Antibody Fv variants against a Streptomycetaceae DUF1877 domain-containing protein

The starting design was an antibody Fv that sat across the amino terminus and nearby helices, strands and loops of its target, a DUF1877 domain-containing protein from Streptomycetaceae. All structures and binding changes here were predicted by computation rather than measured. Residues are numbered sequentially along each chain, not by an antibody scheme.

Target sequence: MSLNVDTFIYEANGKWTLLEDPDDDYNKTRAGFESARQKLWGSAAVQALGAHFFPRLDGDNLQVEPGEIDDFLAECGAIRPHLDQLGEVSGYGTEYVTKCFNNIVAASVRAKAEGGGVIVW

Starting design: VH: QVQLVQSGAEVKKPGASVKVSCKASGYTFTSYDMNWVRQATGQGLEWMGWINVFLGRTGYAQKFQGRVTMTRNTSISTAYMELSSLRSEDTAVYYCARPDYDLGDDDFAYWGQGTTVTVSS VL: QSVLTQPPSVSAAPGQKVTISCSGSSSKVFSLGVSWYQQLPGTAPKLLIYDNDKRPSGIPDRFSGSKSGTSATLGITGLQTGDEADYYCGTALFTDEYYVVFGGGTKLTVL

Here is the predicted structure of the unmutated complex.
């Protein structure tokens, strides 16, 4: 199924819940097609940039814990200059890759502000 | 074997609503998005939108925004499409369709048998 | 957004070859690949071709697909009377929104 990104927070009981999003369209939560697990986020091009978080999407969900958000945002910073290349290599084009990437970054910035984590699934 | 079985034919008056069901079997229902496509008599195929079955999130074609609602009940493996404020031009066969992600993200390998909706005064 | 254009009809005799074109309105139309569907009278569409030129299991090799630039083509060789159907090209597009678009369909008549 198509990839979605969400911000989550841990409750006092140790379980986590998604932060509510009042808009139920995919514009804010889109993180790529299912094939993006291999063609984009888990691709050789992304791995060559030194990414450790994004490649987990090739075969699993990406769950970034609250204590990992700063490291994840640094990885996003390493990827950002190369979005044109990733658009070409993946076959999705720059516009779609940038949209999905920006949605992931926005969820991660929110996670940092709320003391939560991010899941891409 | 993957099977999509839709509800029976409907006759409606202008201004009414219709809700078509699509019961899935032979696969893990929450692992695949569900799409809805309609076809007026003697006309082509028209994509209406899709639902992420796991998360319940939807995307609608702009033409139907505000009139269509797509939902699902995961406990009975059933997807639904509801179209409101019906007009005579909504007379069509309505299909549910599922991708096969081994083939591609947008290639509808499995189709329901279709549900005829007739809107007449 | 983008419109897929197909000829409304094509015809050929049994045993012959026919091609059905699908023209996109922009250079980006087929970036996600082209699919082709066969619809026999009174039935749901059936996937014939995906990702430009690939056949699902069970589709005979006399059905073929290709893409060049903004144009996609379905080829059918060894035409049979049972091939008489409507044929649709389809693709996904993404801009600010994801959506699926189909061509207007081509009626194949086997004379």
């Amino acid at each position: 199924m198509s990839l979605n990104v969400d911000t989550f927070i841990y409750e006092a009981n140790g379980k986590w819940t998604l932060l509510e999003d009042p808009d139920d369209d995919y514009n804010k939560t889109r993180a790529g097609f299912e094939s993006a697990r291999q063609k984009l986020w888990g691709s050789a091009a992304v791995q060559a940039l030194g990414a450790h978080f994004f490649p987990r999407l090739d075969g699993d969900n990406l769950q970034v814990e609250p204590g990992e958000i700063d490291d994840f945002l640094a990885e996003c910073g390493a990827i950002r200059p190369h979005l044109d290349q990733l658009g070409e290599v993946s076959g999705y084009g720059t516009e779609y890759v940038t949209k999905c990437f920006n949605n992931i970054v926005a969820a991660s910035v929110r996670a940092k502000a709320e003391g939560g984590g991010v899941i891409v699934w | 074997q993957v099977q999509l079985v839709q509800s029976g034919a409907e006759v409606k008056k202008p201004g009414a609503s219709v809700k078509v069901s699509c019961k899935a079997s032979g696969y893990t229902f929450t692992s695949y998005d569900m799409n809805w496509v309609r076809q007026a008599t003697g006309q082509g195929l028209e994509w209406m939108g899709w639902i992420n079955v796991f998360l319940g999130r939807t995307g609608y074609a702009q033409k139907f925004q505000g009139r269509v609602t797509m939902t699902r009940n995961t406990s009975i493996s059933t997807a639904y499409m509801e179209l409101s404020s019906l007009r005579s031009e909504d007379t069509a066969v309505y299909y549910c369709a599922r991708p096969d992600y081994d083939l591609g993200d947008d290639d509808f390998a499995y189709w329901g048998q279709g549900t005829t909706v007739t809107v007449s005064s | 957004q983008s419109v897929l254009t197909q000829p409304p009809s094509v015809s050929a005799a049994p045993g012959q070859k026919v091609t059905i074109s699908c023209s996109g309105s922009s250079s980006k139309v087929f970036s996600l690949g082209v699919s082709w569907y066969q619809q026999l009278p009174g039935t749901a569409p059936k996937l014939l071709i995906y990702d430009n030129d690939k056949r699902p299991s069970g589709i005979p090799d006399r059905f073929s697909g290709s893409k060049s630039g903004t144009s996609a083509t379905l080829g059918i060789t060894g035409l049979q009377t049972g091939d008489e159907a409507d044929y649709y090209c389809g693709t996904a597009l993404f801009t600010d929104e994801y959506y699926v678009v189909f061509g207007g369909g081509t009626k194949l008549t086997v004379l």

Heavy-chain Ser31, Asp33, Trp50 and Tyr101 gathered around target Met1 and Ser2. Heavy-chain Phe54 and Leu55 lay against target Trp121, and heavy-chain Arg57 paired with target Asp6. Heavy-chain Asp105 and light-chain Leu32, Phe94 and Tyr98 met an aromatic patch formed by target Phe33, Tyr92 and Tyr96.

Trial 1 put serine in place of heavy-chain Asp33, valine in place of heavy-chain Tyr101 and isoleucine in place of heavy-chain Asp105. Asp33 had hydrogen-bonded to target Ser2, Tyr101 had touched target Met1 and Glu34, and Asp105 had hydrogen-bonded to target Glu34 and Ser35. The result was a large predicted loss. No reliable pose emerged, so forfeited hydrogen bonds are only a possible cause.

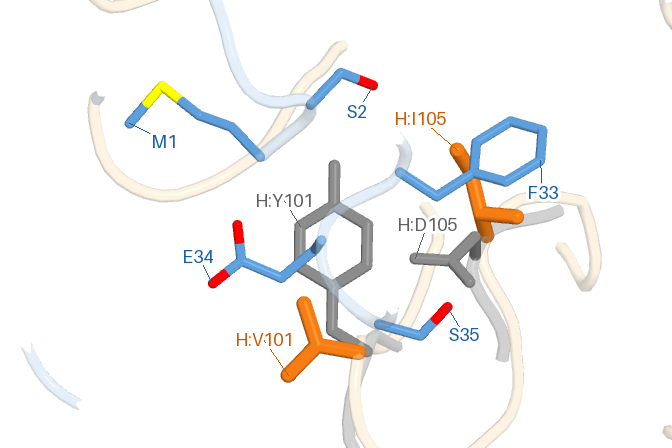
Heavy-chain Ile105 and Val101 (orange) and the old side chains (gray) are overlaid on the earlier pose beside target Met1, Phe33, Glu34 and Ser35 (blue). Dashes in these pictures mark polar contacts in a single prediction; the text goes by what most predictions agree on, which may be fewer bonds.

Trial 2 had serine in place of heavy-chain Asn52, which had grazed the target's amino terminus and Tyr26, and leucine in place of light-chain Phe94, which had rested on target Tyr96. The pair was disfavored by the calculation. Ser52 met target Tyr26 and Leu94 stayed on target Tyr96, but heavy-chain Leu55 left target Trp121, suggesting looser packing.

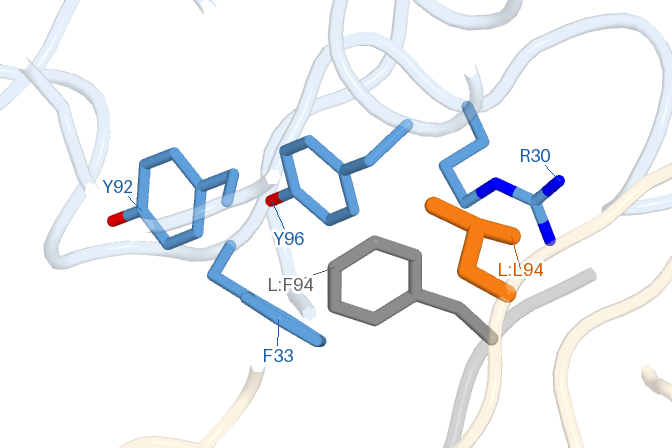
Leucine in place of light-chain Phe94 is shown with target Arg30, Phe33, Tyr92 and Tyr96.

Trial 3 combined tyrosine in place of heavy-chain Asp33, phenylalanine in place of heavy-chain Ile51 and leucine in place of light-chain Phe94. Asp33 had held target Met1 and Ser2, Ile51 had no steady contact, and Phe94 had touched target Tyr96. A large predicted loss followed. Without a trustworthy pose, contacts could not explain it.

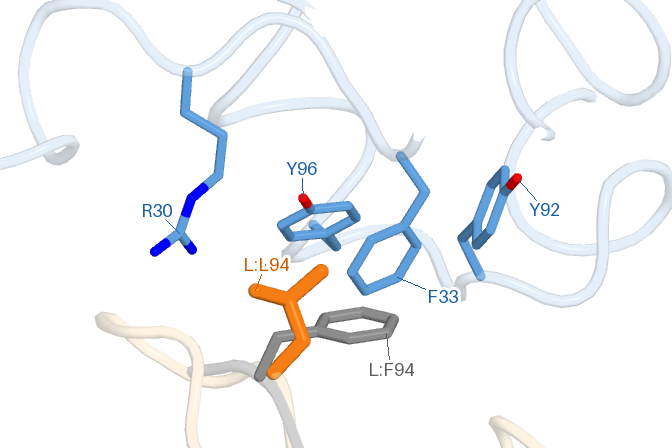
Leucine in place of light-chain Phe94 is overlaid on the earlier pose near target Phe33 and Tyr96.

Trial 4 made one swap, glutamine in place of heavy-chain Arg57, which had formed a salt bridge with target Asp6, hydrogen-bonded to target Asn4 and lain against target Tyr26 and Thr29. It was strongly disfavored by the calculation. The pose became uncertain, probably because the shorter, neutral glutamine could not replace the salt bridge.

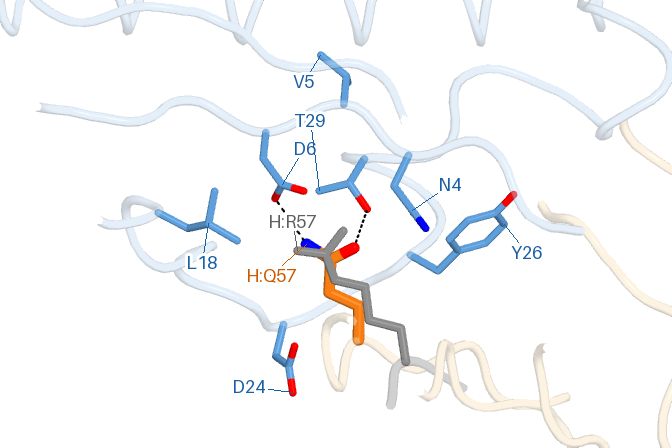
Glutamine in place of heavy-chain Arg57 is shown with target Asn4, Asp6, Tyr26 and Thr29.

Trial 5 placed phenylalanine in place of light-chain Tyr98, whose ring had met target Phe33. This gave a predicted gain and replaced the start as the best design so far. The ring kept its contact, while heavy-chain Arg57 traded packing on target Tyr26 for a salt bridge with target Asp24, and the light-chain Asp96 backbone hydrogen-bonded to target Arg30. Removing the hydroxyl may have let the loop settle differently.

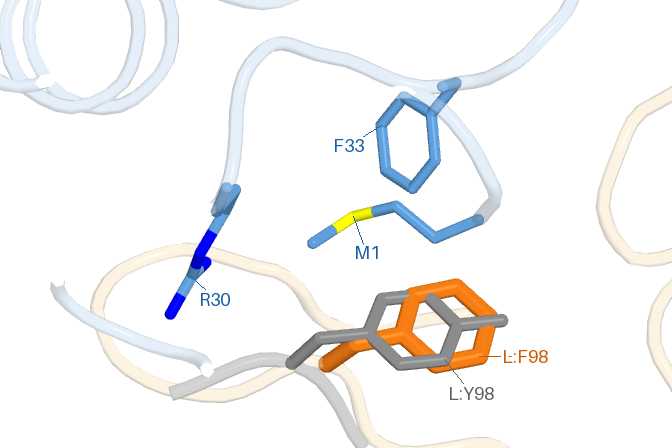
Phenylalanine in place of light-chain Tyr98 is shown with target Met1, Arg30 and Phe33.

Trial 6 put leucine in place of heavy-chain Trp50 and lysine in place of heavy-chain Tyr101, which had lain against target Tyr26 and Glu34, respectively. The pair was favored by the calculation and carried forward. Leu50 still met target Tyr26, while Lys101 only brushed target Glu34. Heavy-chain Asp105 let go of target Ser35, but heavy-chain Asp106 reached target Phe33 and light-chain Leu32 reached target Tyr96. Shedding bulky rings perhaps allowed a closer approach to the aromatic patch.

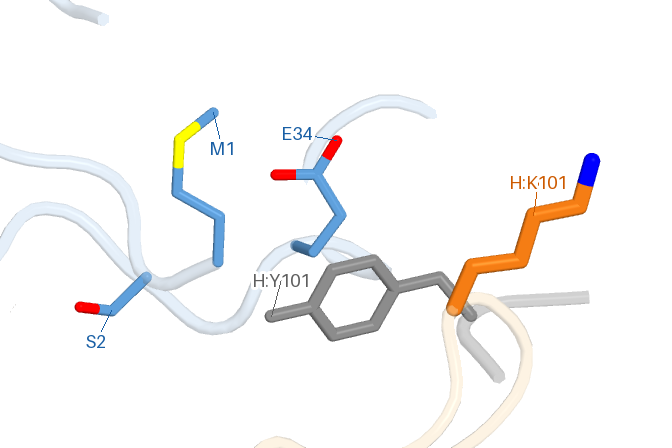
Lysine in place of heavy-chain Tyr101 is shown with target Met1, Ser2 and Glu34.

Trial 7 had aspartate in place of light-chain Leu32 and asparagine in place of light-chain Phe94. Leu32 had covered the aromatic patch, and Phe94 by then lay among target Asn27, Arg30, Tyr96, Lys99 and Cys100. The outcome was a predicted loss. Both new residues found hydrogen bonds, but the pose shifted and heavy-chain Asp33 and Asn52 lost theirs to target Ser2. A charge at position 32 probably suited the aromatic surface poorly.

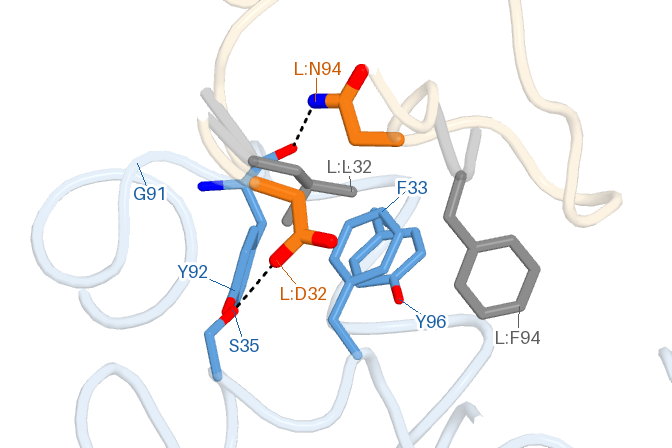
Light-chain Asn94 and Asp32 are shown with the old binder overlaid on the new pose, near target Phe33, Ser35, Tyr92 and Tyr96.

Trial 8 brought tryptophan in place of heavy-chain Leu50, glutamine in place of heavy-chain Asn52 and serine in place of light-chain Phe94. The old residues had touched target Tyr26, the target Ser2 backbone and the site around target Tyr96, respectively. The combination was heavily disfavored by the calculation. Trp50 and Gln52 both met target Tyr26, and Ser94 hydrogen-bonded to target Arg30. Heavy-chain contacts with the target Ser2 backbone, Phe33 and Trp121 were lost, possibly through crowding beside target Tyr26.

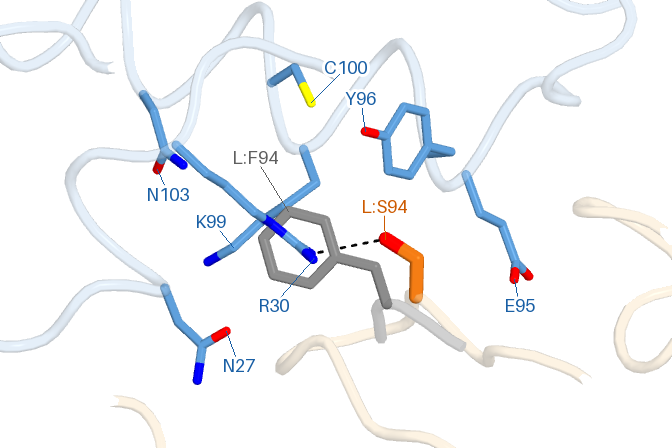
Serine in place of light-chain Phe94 is shown with target Asn27, Arg30, Tyr96 and Lys99.

Trial 9 combined aspartate in place of heavy-chain Lys101, phenylalanine in place of light-chain Ala92 and serine in place of light-chain Phe94. Lys101 had grazed target Glu34, Ala92 had no stable contact, and Phe94 had occupied the site around target Tyr96. A predicted gain made this the best design so far. Phe92 packed against target Arg30, Phe33 and Tyr96, while Ser94 and the light-chain Thr95 backbone hydrogen-bonded to target Glu95. Asp101 made little contact. The new ring and hydrogen bonds plausibly worked together, though no swap was isolated.

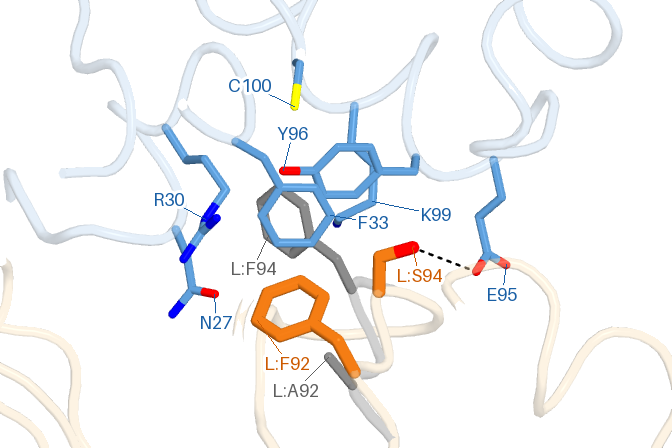
Light-chain Ser94 and Phe92 are shown with target Arg30, Phe33, Glu95 and Tyr96.

Trial 10 put proline in place of heavy-chain Leu103, which had no steady contact, and phenylalanine in place of light-chain Ser94, which had hydrogen-bonded to target Glu95. These swaps were disfavored by the calculation. Pro103 reached target Glu34 and Ser35, but light-chain positions 94 and 95 both lost their hydrogen bonds to target Glu95. Those bonds may have been worth more than the added packing.

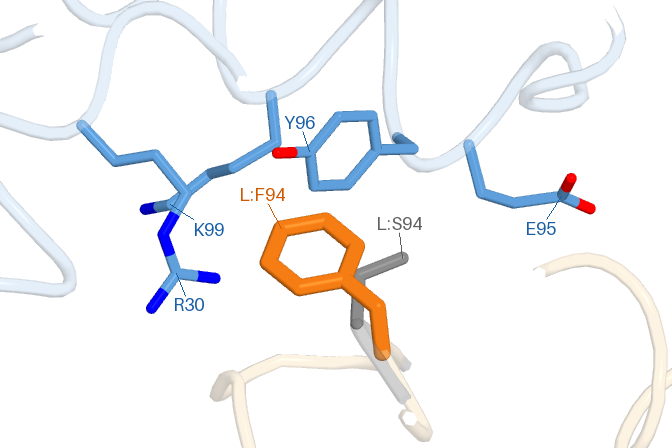
Phenylalanine in place of light-chain Ser94 is shown with target Glu95, Tyr96 and Lys99.

Trial 11 had proline in place of heavy-chain Val53 and threonine in place of heavy-chain Pro99, neither of which had consistently touched the target. The pair produced a predicted gain and was carried forward. Pro53 only grazed target Met1, and Thr99 made no steady contact. The contacts did not explain the result, although moving prolines can reshape loops.

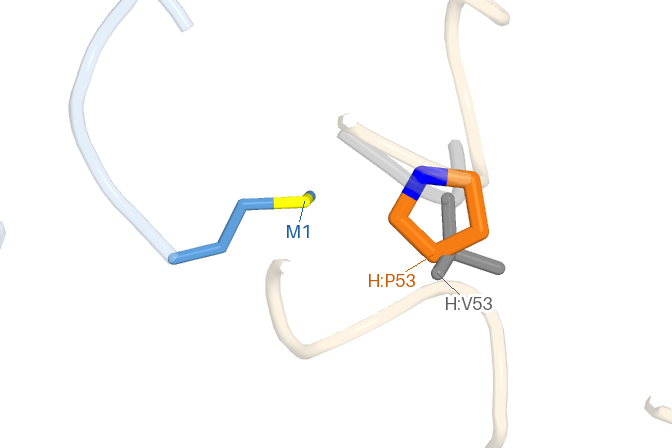
Proline in place of heavy-chain Val53 is shown with target Met1.

Trial 12 introduced asparagine in place of heavy-chain Asp33 and leucine in place of heavy-chain Pro53. Asp33 had hydrogen-bonded to target Tyr26 and the target Ser2 backbone, and Pro53 had brushed target Met1. The predicted loss was large. Asn33 kept only the bond to target Tyr26, Leu53 made no stable contact, and heavy-chain Asn52 lost contacts too. The carboxylate may have helped organize this region, though removing the proline could also have mattered.

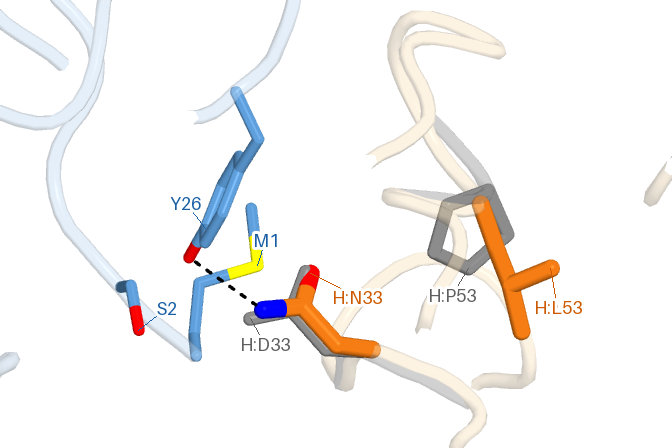
Heavy-chain Asn33 and Leu53 are shown with target Met1, Ser2 and Tyr26.

Trial 13 combined isoleucine in place of heavy-chain Thr30, tyrosine in place of heavy-chain Asp33 and methionine in place of light-chain Leu32. Thr30 had skimmed target Met1, Asp33 had held target Met1, Ser2 and Tyr26, and Leu32 had covered the aromatic patch. The variant was strongly disfavored by the calculation. Ile30 and Met32 preserved the earlier contacts, whereas Tyr33 hydrogen-bonded to target Asn4 instead of Ser2 and Tyr26. Heavy-chain Asn52 also left target Tyr26, suggesting that the large ring disrupted a polar network.

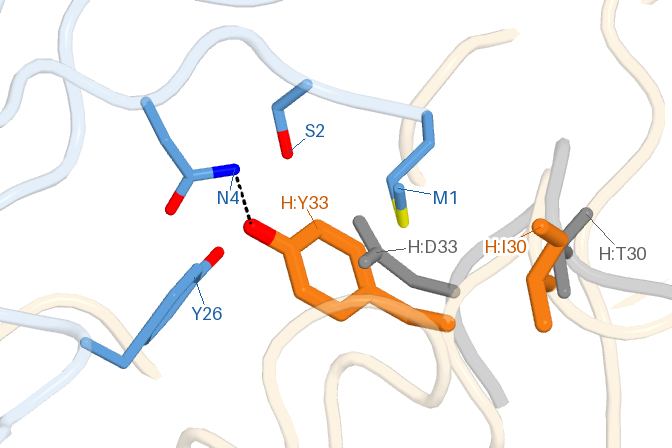
Heavy-chain Tyr33 and Ile30 are shown with target Met1, Ser2, Asn4 and Tyr26.

Trial 14 put tryptophan in place of heavy-chain Leu50, which had touched target Tyr26, and tyrosine in place of light-chain Phe98, which by then lay among target Asn27, Arg30, Tyr96, Lys99 and Cys100. A large predicted loss resulted. Trp50 also reached target Arg30, but Tyr98 stopped packing against target Asn27 and Cys100, and light-chain hydrogen bonds to target Glu95 were lost. The added bulk, the hydroxyl or both probably disturbed the light-chain loop.

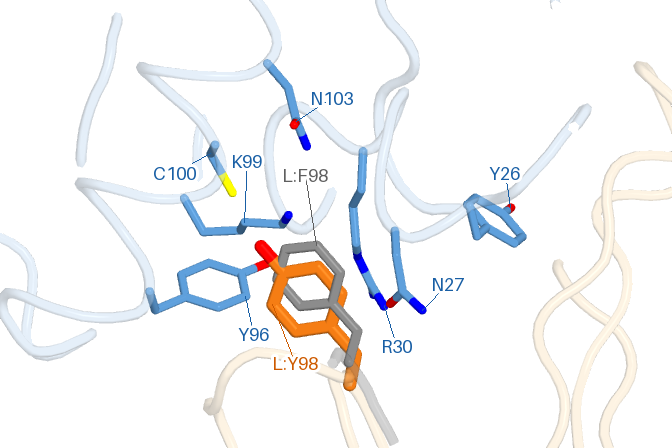
Tyrosine in place of light-chain Phe98 is shown with target Asn27, Arg30, Tyr96, Lys99 and Cys100.

Trial 15 had glutamate in place of heavy-chain Asp106, which had rested on target Phe33, and aspartate in place of light-chain Leu32, which had spanned the aromatic patch. This pair was disfavored by the calculation. Glu106 gained a salt bridge with target Arg30, but Asp32 lost target Tyr92 and Tyr96, and light-chain bonds to target Glu95 disappeared. As in trial 7, the patch seemed to prefer a nonpolar partner at position 32.

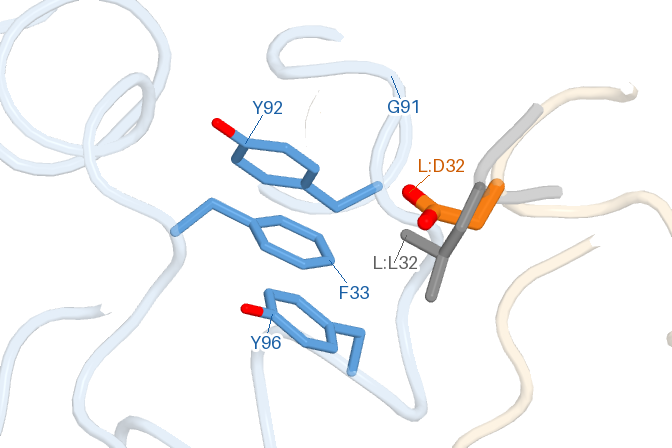
Aspartate in place of light-chain Leu32 is shown with target Phe33, Tyr92 and Tyr96.

Trial 16 brought arginine in place of heavy-chain Thr58, whose backbone had hydrogen-bonded to that of target Tyr26, and phenylalanine in place of heavy-chain Asp106, which had touched target Phe33. The swaps gave a predicted loss. Arg58 added a salt bridge and a backbone bond with target Asp24, and Phe106 stayed on target Phe33. However, heavy-chain Asp33 lost its bond to target Ser2 and heavy-chain Asn52 its bond to target Tyr26, which may have outweighed the additions.

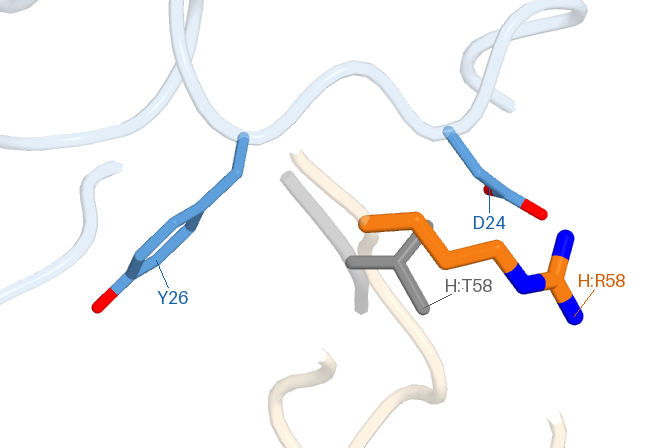
Arginine in place of heavy-chain Thr58 is shown with target Asp24 and Tyr26.

The best design overall came from trial 11, with a large predicted gain over the start and a confidently modelled interface. It carried heavy-chain Leu50, Pro53, Thr99 and Asp101, and light-chain Phe92, Ser94 and Phe98.

Final design: VH: QVQLVQSGAEVKKPGASVKVSCKASGYTFTSYDMNWVRQATGQGLEWMGLINPFLGRTGYAQKFQGRVTMTRNTSISTAYMELSSLRSEDTAVYYCARTDDDLGDDDFAYWGQGTTVTVSS VL: QSVLTQPPSVSAAPGQKVTISCSGSSSKVFSLGVSWYQQLPGTAPKLLIYDNDKRPSGIPDRFSGSKSGTSATLGITGLQTGDEADYYCGTFLSTDEFYVVFGGGTKLTVL

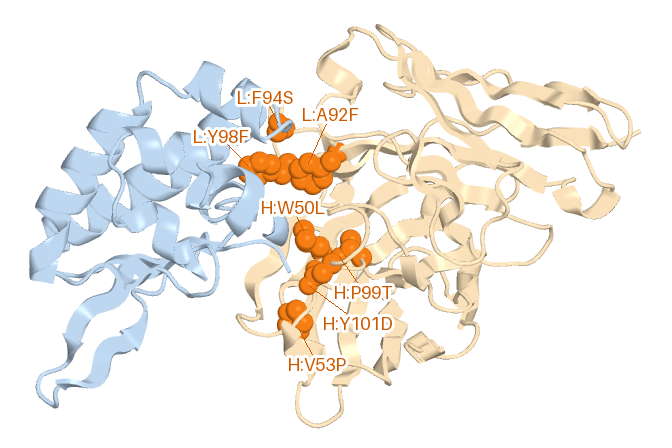
The final complex is shown with the target pale blue, the binder pale orange and side chains that differ from the start as orange spheres.

Against this target, the predictions favored a heavy chain with well-placed polar residues: Asp33 and Asn52 around target Met1, Ser2 and Tyr26, and the long, positive Arg57 opposite target Asp6. Beside them, the favored design had a compact heavy-chain Leu50 on target Tyr26 and nonpolar heavy-chain Phe54 and Leu55 on target Trp121. On the light chain, the predictions favored nonpolar Leu32 and Phe92 over the aromatic patch, phenylalanine rather than tyrosine at 98 near target Cys100, and, alongside Phe92, a small hydrogen-bonding Ser94 facing target Glu95.

The predictions argued against replacing heavy-chain Asp33, Asn52 or Arg57, restoring tryptophan at heavy-chain 50, or putting aspartate at light-chain 32. New salt bridges did not compensate when established hydrogen bonds were lost. Only the swaps at heavy-chain 57 and light-chain 98 were tested alone, so the other preferences remain inferences from combined swaps and modelled contacts.